The surface this nanobody covered was mostly beta strand, a spread of leucines, isoleucines, valines and aromatic rings with a few charged residues and short loops among them. It belonged to a NUDIX hydrolase domain-like protein from Mucorales fungi. All the structures and binding outcomes here were computed, and none was measured.

The target sequence: EYGLTAREGRANNTVDENGIRQVAGCLPIDPINHRFLLITSTSDKNVWVIPKGGWEQDETVRQAAMRETWEEAGVKGPLTRHIGTFVEKAREGGIRAHHWIYEMEIREVAQRFPEEHKRERRW

The starting nanobody: DVQLVESGGGLVQPGGSLRLSCAASGRISSSDGMGWFRQAPGKEREFVVAIFSLGLSIDAVSLEGRFTISRDNAKNTVYLQINSLRPEDTAVYYCASDKGALLYISTSDSSYDYWGQGTLVTVSS

A model of the two together, with the target as the first chain:
């Protein structure tokens, strides 16, 4: 059961053998109404993102995807598939991060959640 | 770096449909965000619809789902399907690209790096 407080800091973030940061997240799907949930970026309210964040060393990547989705979007549900792993490139070249993205079937939408004051949600 | 050219505009009757095309010269990636904006005479440019890397799209709610974006990466082309045309849809329609927009989509015209010159759609009253 997830709490109302987001985990802080990056000290425990997972990196691969080349030191590349690993990020996990979900595309939350409402299968009944055939829609998906996006949230605002904390840096620009006109930018809409899927919930995602750093994969921490004390959890699996699937656990990280679910945790970040709860913290940022306030939704819970089973992961139905791995959509893909996406490469984020740095401006000067190289790879800044790998993004592990899963599809989540939403079973619960909370009224309160850890980042509710930082995020707007949109269907 | 990327040049965008819209086509397919013209005069249409109310209730009709029209498909606009946006051909890109230069390399666009499936990770780039693509969007359509429009500007009616005397008004500010407004967001219509955009598509991002997962094939998902966000449209302006006020347009009631009448506008659909699609992408054909093999042809390096993005399309705008406009249905149930109304006289208020009369505007110059612009295609725009947000290079490197991985896993996000923007509704603000200031987020887009490359713009076409526009194609005029006129809906007779």
């Amino acid at each position: 059961e997830y709490g109302l407080t987001a985990r802080e800091g990056r000290a425990n973030n997972t990196v691969d053998e080349n030191g590349i940061r690993q990020v996990a997240g979900c595309l939350p799907i409402d299968p009944i109404n055939h829609r998906f949930l996006l949230i605002t970026s904390t840096s620009d309210k006109n930018v809409w993102v899927i919930p995602k964040g750093g994969w921490e060393q004390d959890e699996t990547v699937r656990q990280a995807a679910m945790r970040e989705t709860w913290e940022e979007a306030g939704v819970k549900g089973p992961l139905t598939r791995h959509i893909g792993t996406f490469v984020e490139k740095a401006r000067e070249g190289g790879i800044r991060a790998h993004h592990w993205i899963y599809e989540m079937e939403i079973r619960e939408v909370a009224q309160r959640f850890p980042e509710e004051h930082k995020r707007e949600r949109r269907w | 770096d990327v040049q965008l050219v819209e086509s397919g505009g013209g005069l249409v009757q109310p209730g009709g449909s029209l498909r606009l095309s946006c051909a890109a010269s230069g390399r666009i990636s499936s990770s780039d965000g693509m969007g359509w904006f429009r500007q009616a005479p005397g008004k500010e440019r407004e967001f219509v619809v955009a598509i991002f890397s997962l094939g998902l799209s966000i449209d302006a709610v006020s347009l009631e789902g009448r506008f659909t974006i699609s992408r054909d990466n093999a042809k390096n082309t993005v399309y705008l399907q406009i249905n149930s045309l109304r006289p208020e849809d009369t505007a110059v329609y612009y295609c725009a690209s947000d290079k490197g927009a991985l896993l996000y989509i923007s509704t603000s015209d200031s987020s887009y790096d490359y713009w076409g010159q526009g194609t005029l759609v006129t809906v007779s009253s």

Numbering runs sequentially along each chain, with no antibody scheme. At the start, the binder's CDR2 laid L54, L56 and I58 on a largely hydrophobic patch of the target. In CDR3, L102, L103 and Y104 packed against the target, while I105 and T107 made backbone hydrogen bonds to its W48 and N46. Every swap was in the binder, and each mutant was compared with the parent, the best design up to that point.

The first mutant, L56I with S111A, came out as affinity-neutral in the prediction. In CDR2, isoleucine covered the target's L27 and F36 just as leucine had, a fair trade between greasy side chains of equal size. Position 111, in CDR3, had no stable contact either way. The binder's L54 and L102 picked up the target's I50 and H99, respectively, to no apparent benefit, and the parent stayed.

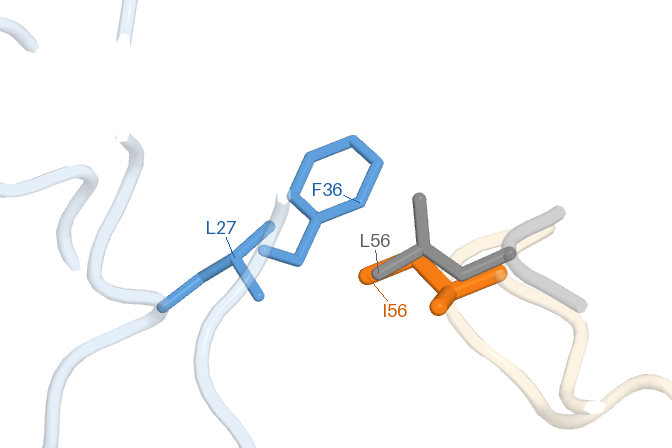
L56I beside the target's L27 and F36, with the old side chain in gray, the new one in orange and target residues in blue. Throughout, dashed lines are the polar contacts of just the one model drawn; the description keeps to bonds found in a majority of the models.

Honestly, the L103Q and I105M mutant looked like a big step backward in predicted binding. L103 had rested on the target's K52, H99 and I101, and I105 had paired with the backbone of W48. The mutant could not be placed on the target with confidence. Polar glutamine may have suited that partly greasy site poorly, or methionine may have unsettled the pairing. Both swaps were dropped.

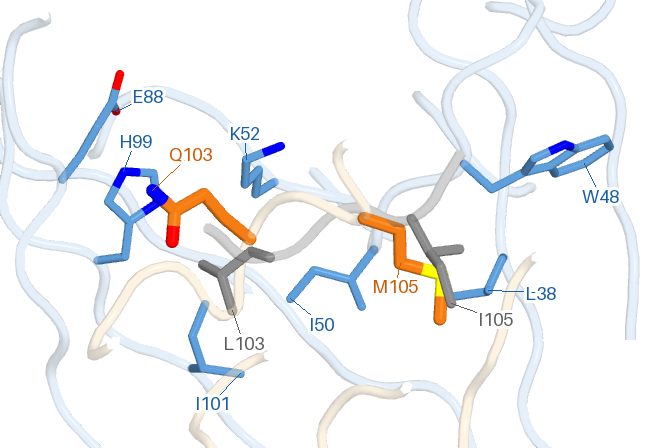
L103Q and I105M with target residues including W48, K52, H99 and I101.

Relative to the parent, F52M with Y104R strengthened the modelled association. The binder's F52, in CDR2, had made no lasting contact, whereas flexible methionine reached the target's L38. R104 lay against the target's V47 as tyrosine had, plausibly using the hydrocarbon part of its long side chain. The binder's L102 also gained H99, and L103 gained I50. The extra packing could explain the gain, though neither swap was tested alone. This mutant became the parent.

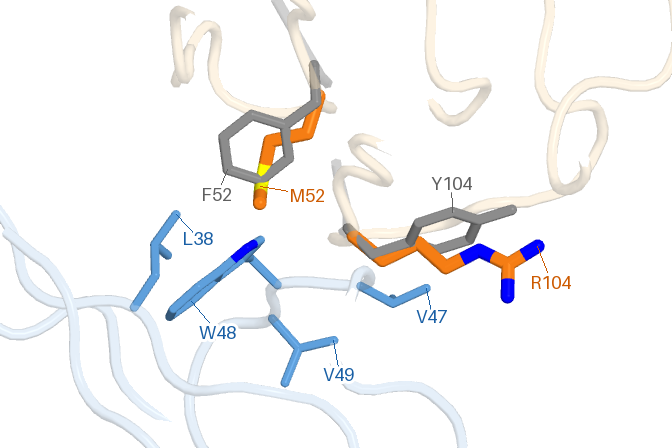
Y104R and F52M with the target's L38, V47, W48 and V49.

With L56F and L102K, the binder's predicted hold loosened. F56 still covered the target's L27 and F36. But L102 had packed against the target's F86, E88 and H99, and lysine only grazed V87, forming no salt bridge with E88. Lost packing seemed the likelier cause, although the bulkier ring at 56 may have contributed. Neither swap was kept.

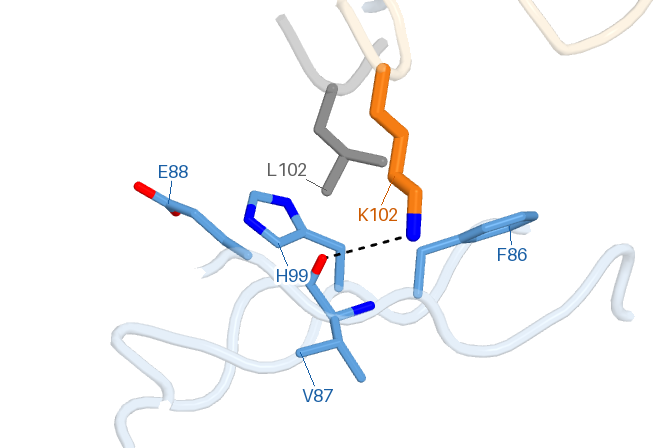
L102K with the target's F86, V87, E88 and H99.

When the binder took on I58L and S111A, its predicted engagement was preserved. Leucine met the same target residues as isoleucine, L38, W48 and R122, suggesting that the position of the branch mattered little. Alanine gave up serine's faint touch on the target's D44 and V47 at no evident cost. The parent was unchanged.

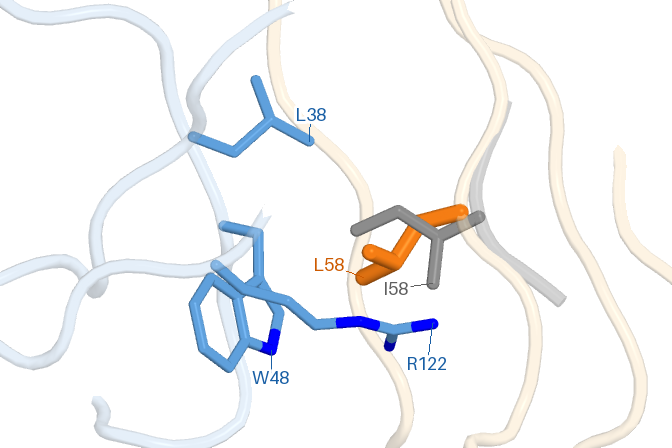
I58L with the target's L38, W48 and R122.

Once I105L and S106M were in the sequence, expected affinity was far lower. In the parent, I105 hydrogen-bonded to the target's W48 and S106 just brushed N46 and V47, but the mutant had no reliable pose. A side chain can influence a backbone bond: isoleucine branches at its beta carbon and favors an extended strand more than leucine does. That may have mattered, as may methionine's bulk at 106. The pair was discarded.

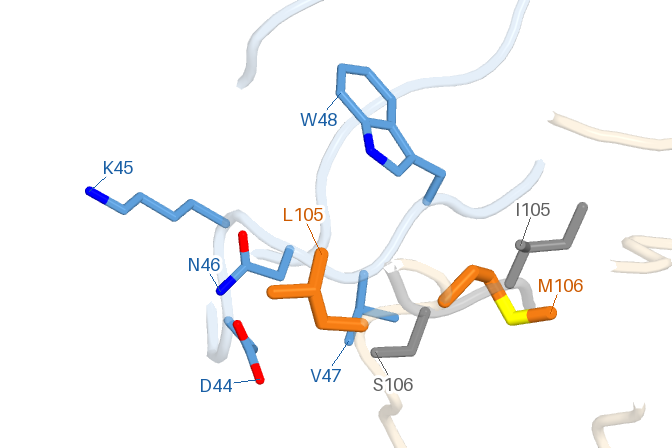
I105L and S106M laid onto the parent's pose, with target residues D44 through W48.

The computed verdict on I105M with S106M was strongly affinity-reducing. Two long, flexible side chains replaced the isoleucine and small serine beside the target's N46 to W48 stretch, and again no trustworthy pose emerged. Methionine kept position 105 hydrophobic, so greasiness there was apparently not enough, at least next to M106. The parent stood.

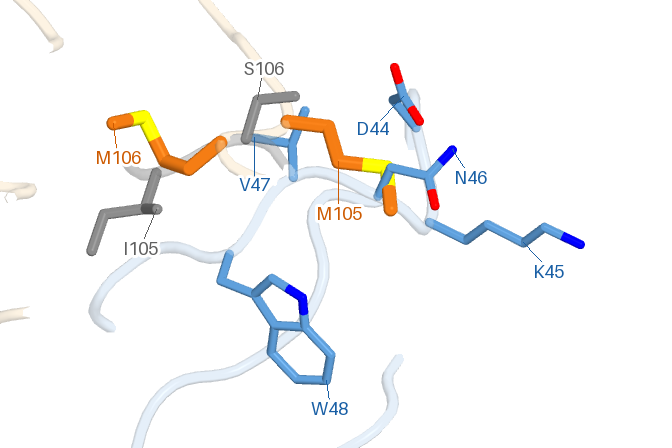
I105M and S106M superimposed on the parent's pose, beside the target's N46, V47 and W48.

Frankly, the I105N and S106M mutant looked like a major setback in the model. Asparagine put a polar side chain with little taste for strands where the binder had paired with the target's W48, and the pose was too uncertain to read. Since this mutant shared S106M with the previous two, that swap alone could have explained all three. It was set aside too.

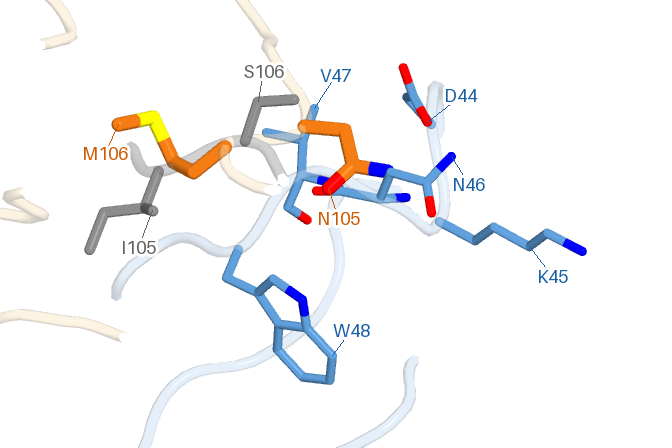
I105N and S106M placed on the parent's pose, near target residues D44 through W48.

Compared with the parent, L103F with S111G left the predicted association about the same. Phenylalanine kept leucine's contacts with the target's I50, K52 and I101 and exchanged H99 for F86, so the site evidently had room for a ring. Glycine lost the marginal contacts at 111. Neither swap was carried forward from this mutant.

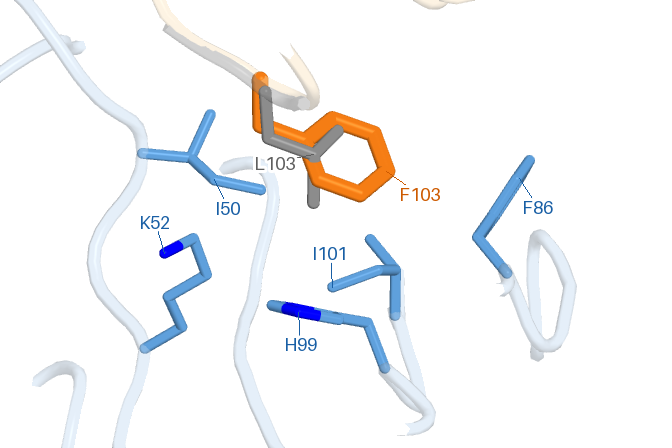
L103F among the target's I50, K52, F86, H99 and I101.

With I58Y and R104M, the modelled grip weakened. Tyrosine kept the packing on the target's L38, W48 and R122 and added hydrogen bonds to the last two. M104 stayed on the target's V47, and the binder's V61 gained R122. These contacts did not explain the decline, a reminder that more hydrogen bonds need not mean a better design. The parent was retained.

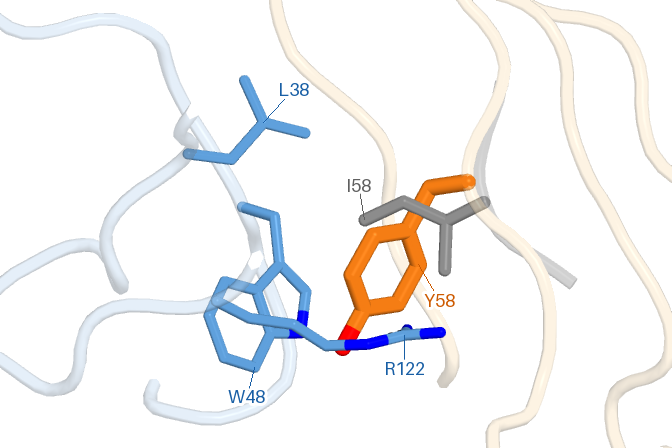
I58Y with the target's L38, W48 and R122.

When the binder was given I58Y and S106T, its predicted engagement was severely impaired. No dependable pose remained to show what became of the contacts with the target's L38, W48 and R122. Tyrosine at 58 had been compatible with a pose in the previous mutant, so suspicion fell on threonine's extra methyl group near the target's N46 and V47, or on the combination. Both were dropped.

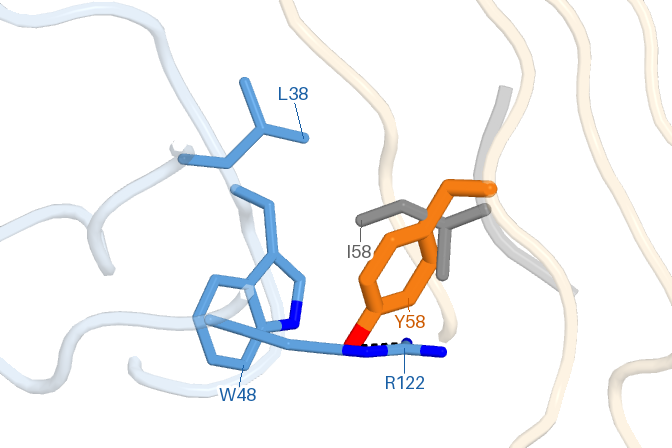
I58Y and the target residues L38, W48 and R122.

With L103Y and I105Q in place, computed affinity fell sharply, and the binder could not be positioned with any certainty. Phenylalanine had fitted at 103, so a ring alone was unlikely to be the trouble. Tyrosine's hydroxyl may have been unwelcome near the target's I50 and I101, or glutamine may have disturbed the pairing with W48. The parent stayed.

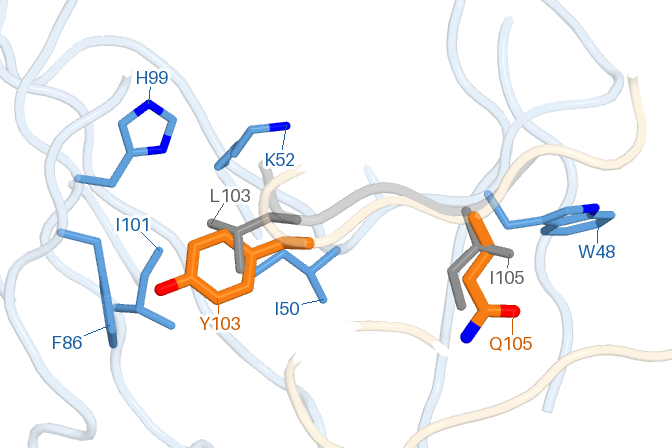
L103Y and I105Q with target residues including W48, I50, F86 and I101.

The prediction for L56V with L103F was affinity-enhancing. The smaller valine kept the target's L27 and F36 and added L38, which the binder's I58 let go. F103 retained I50, K52, H99 and I101 on the target and also reached F86. L103F had been neutral alongside S111G, so valine, or the two swaps together, may have let the loops settle more snugly. This mutant became the parent.

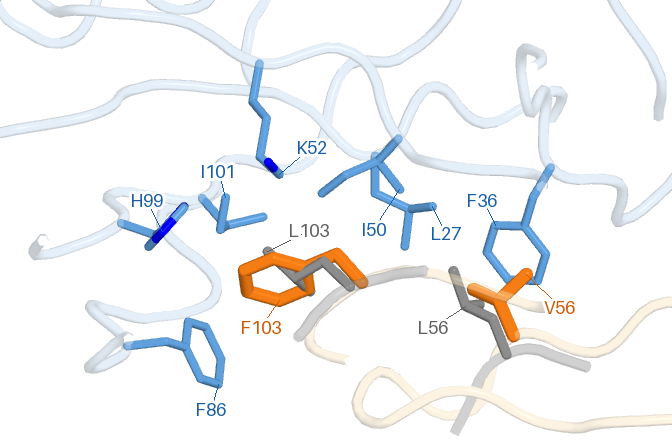
L103F and L56V with the target's L27, F36, I50, K52, F86, H99 and I101.

In all honesty, the L102Y and S106N mutant looked like a step backward in predicted binding. Tyrosine kept the target's E88, lost H99, and both packed on V87 and hydrogen-bonded to its backbone. N106 settled against the target's V47, and the binder's I58 regained L38. As with lysine, replacing L102 cost the H99 contact, which may have outweighed the additions. Neither swap was kept.

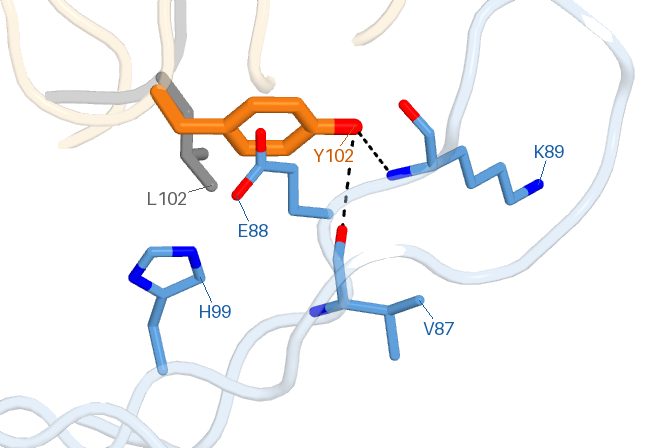
L102Y with the target's V87, E88, K89 and H99.

Against the parent, S31D with I58R strengthened the predicted association. In CDR1, S31 had made no consistent contact, and aspartate only skimmed the target's F86 and V87. R58 gave up isoleucine's packing on the target's W48 and R122 and put its positive charge close to that same arginine. The binder's D59 lost its salt bridge and backbone hydrogen bond to R122, and V56 lost L38. The contacts did not account for the improvement, but both swaps were carried forward.

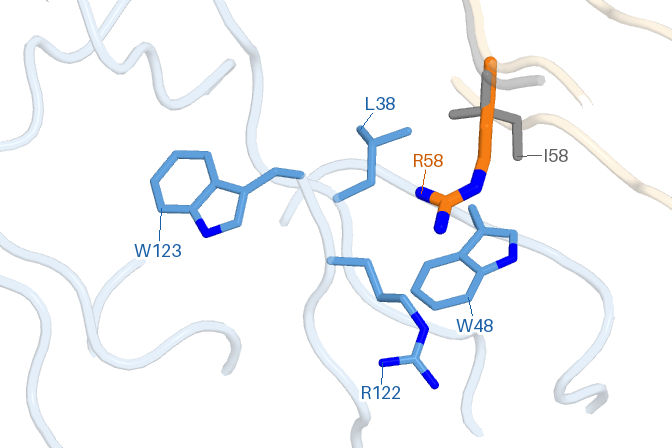
I58R with the target's L38, W48, R122 and W123.

That mutant was the best overall, carrying S31D, F52M, L56V, I58R, L103F and Y104R. It was predicted to bind far better than the starting nanobody, with moderate confidence in the modelled interface.

The final sequence: DVQLVESGGGLVQPGGSLRLSCAASGRISSDDGMGWFRQAPGKEREFVVAIMSLGVSRDAVSLEGRFTISRDNAKNTVYLQINSLRPEDTAVYYCASDKGALFRISTSDSSYDYWGQGTLVTVSS

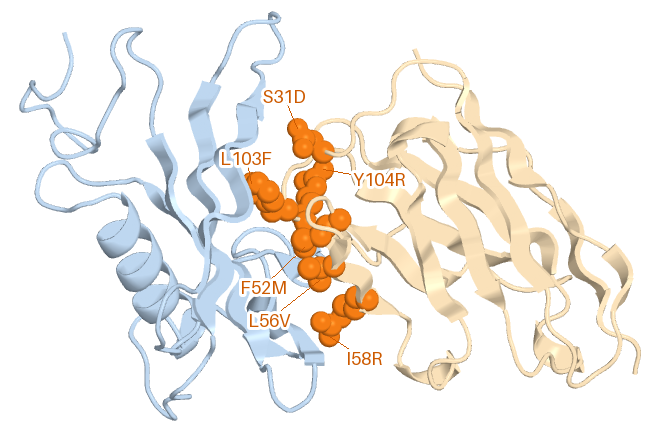
The whole final complex, with the target in pale blue, the binder in pale orange and side chains that differ from the start as orange spheres.

The predictions favored hydrophobic cover from CDR2: the binder's M52 on the target's L38, L54 on L27, I50 and F86, and a compact aliphatic residue such as valine at 56 on L27 and F36. In CDR3 they favored leucine at 102 against the target's E88 and H99, phenylalanine or leucine at 103 among I50, K52 and I101, and arginine at 104 along V47. Position 111 seemed indifferent among small residues, and D31 and R58 were favored as a pair, for unclear reasons.

Above all, the predictions favored leaving the binder's I105, S106 and T107 intact, with their backbone bonds to the target's W48 and N46. Every mutant that replaced I105 fared far worse, and every change at 106 came in a losing design. Lysine or tyrosine at 102, glutamine or tyrosine at 103, and aromatic rings at 56 or 58 also appeared only in losers. Because the swaps all came in pairs, these are choices to avoid on suspicion, with no single one shown to be at fault.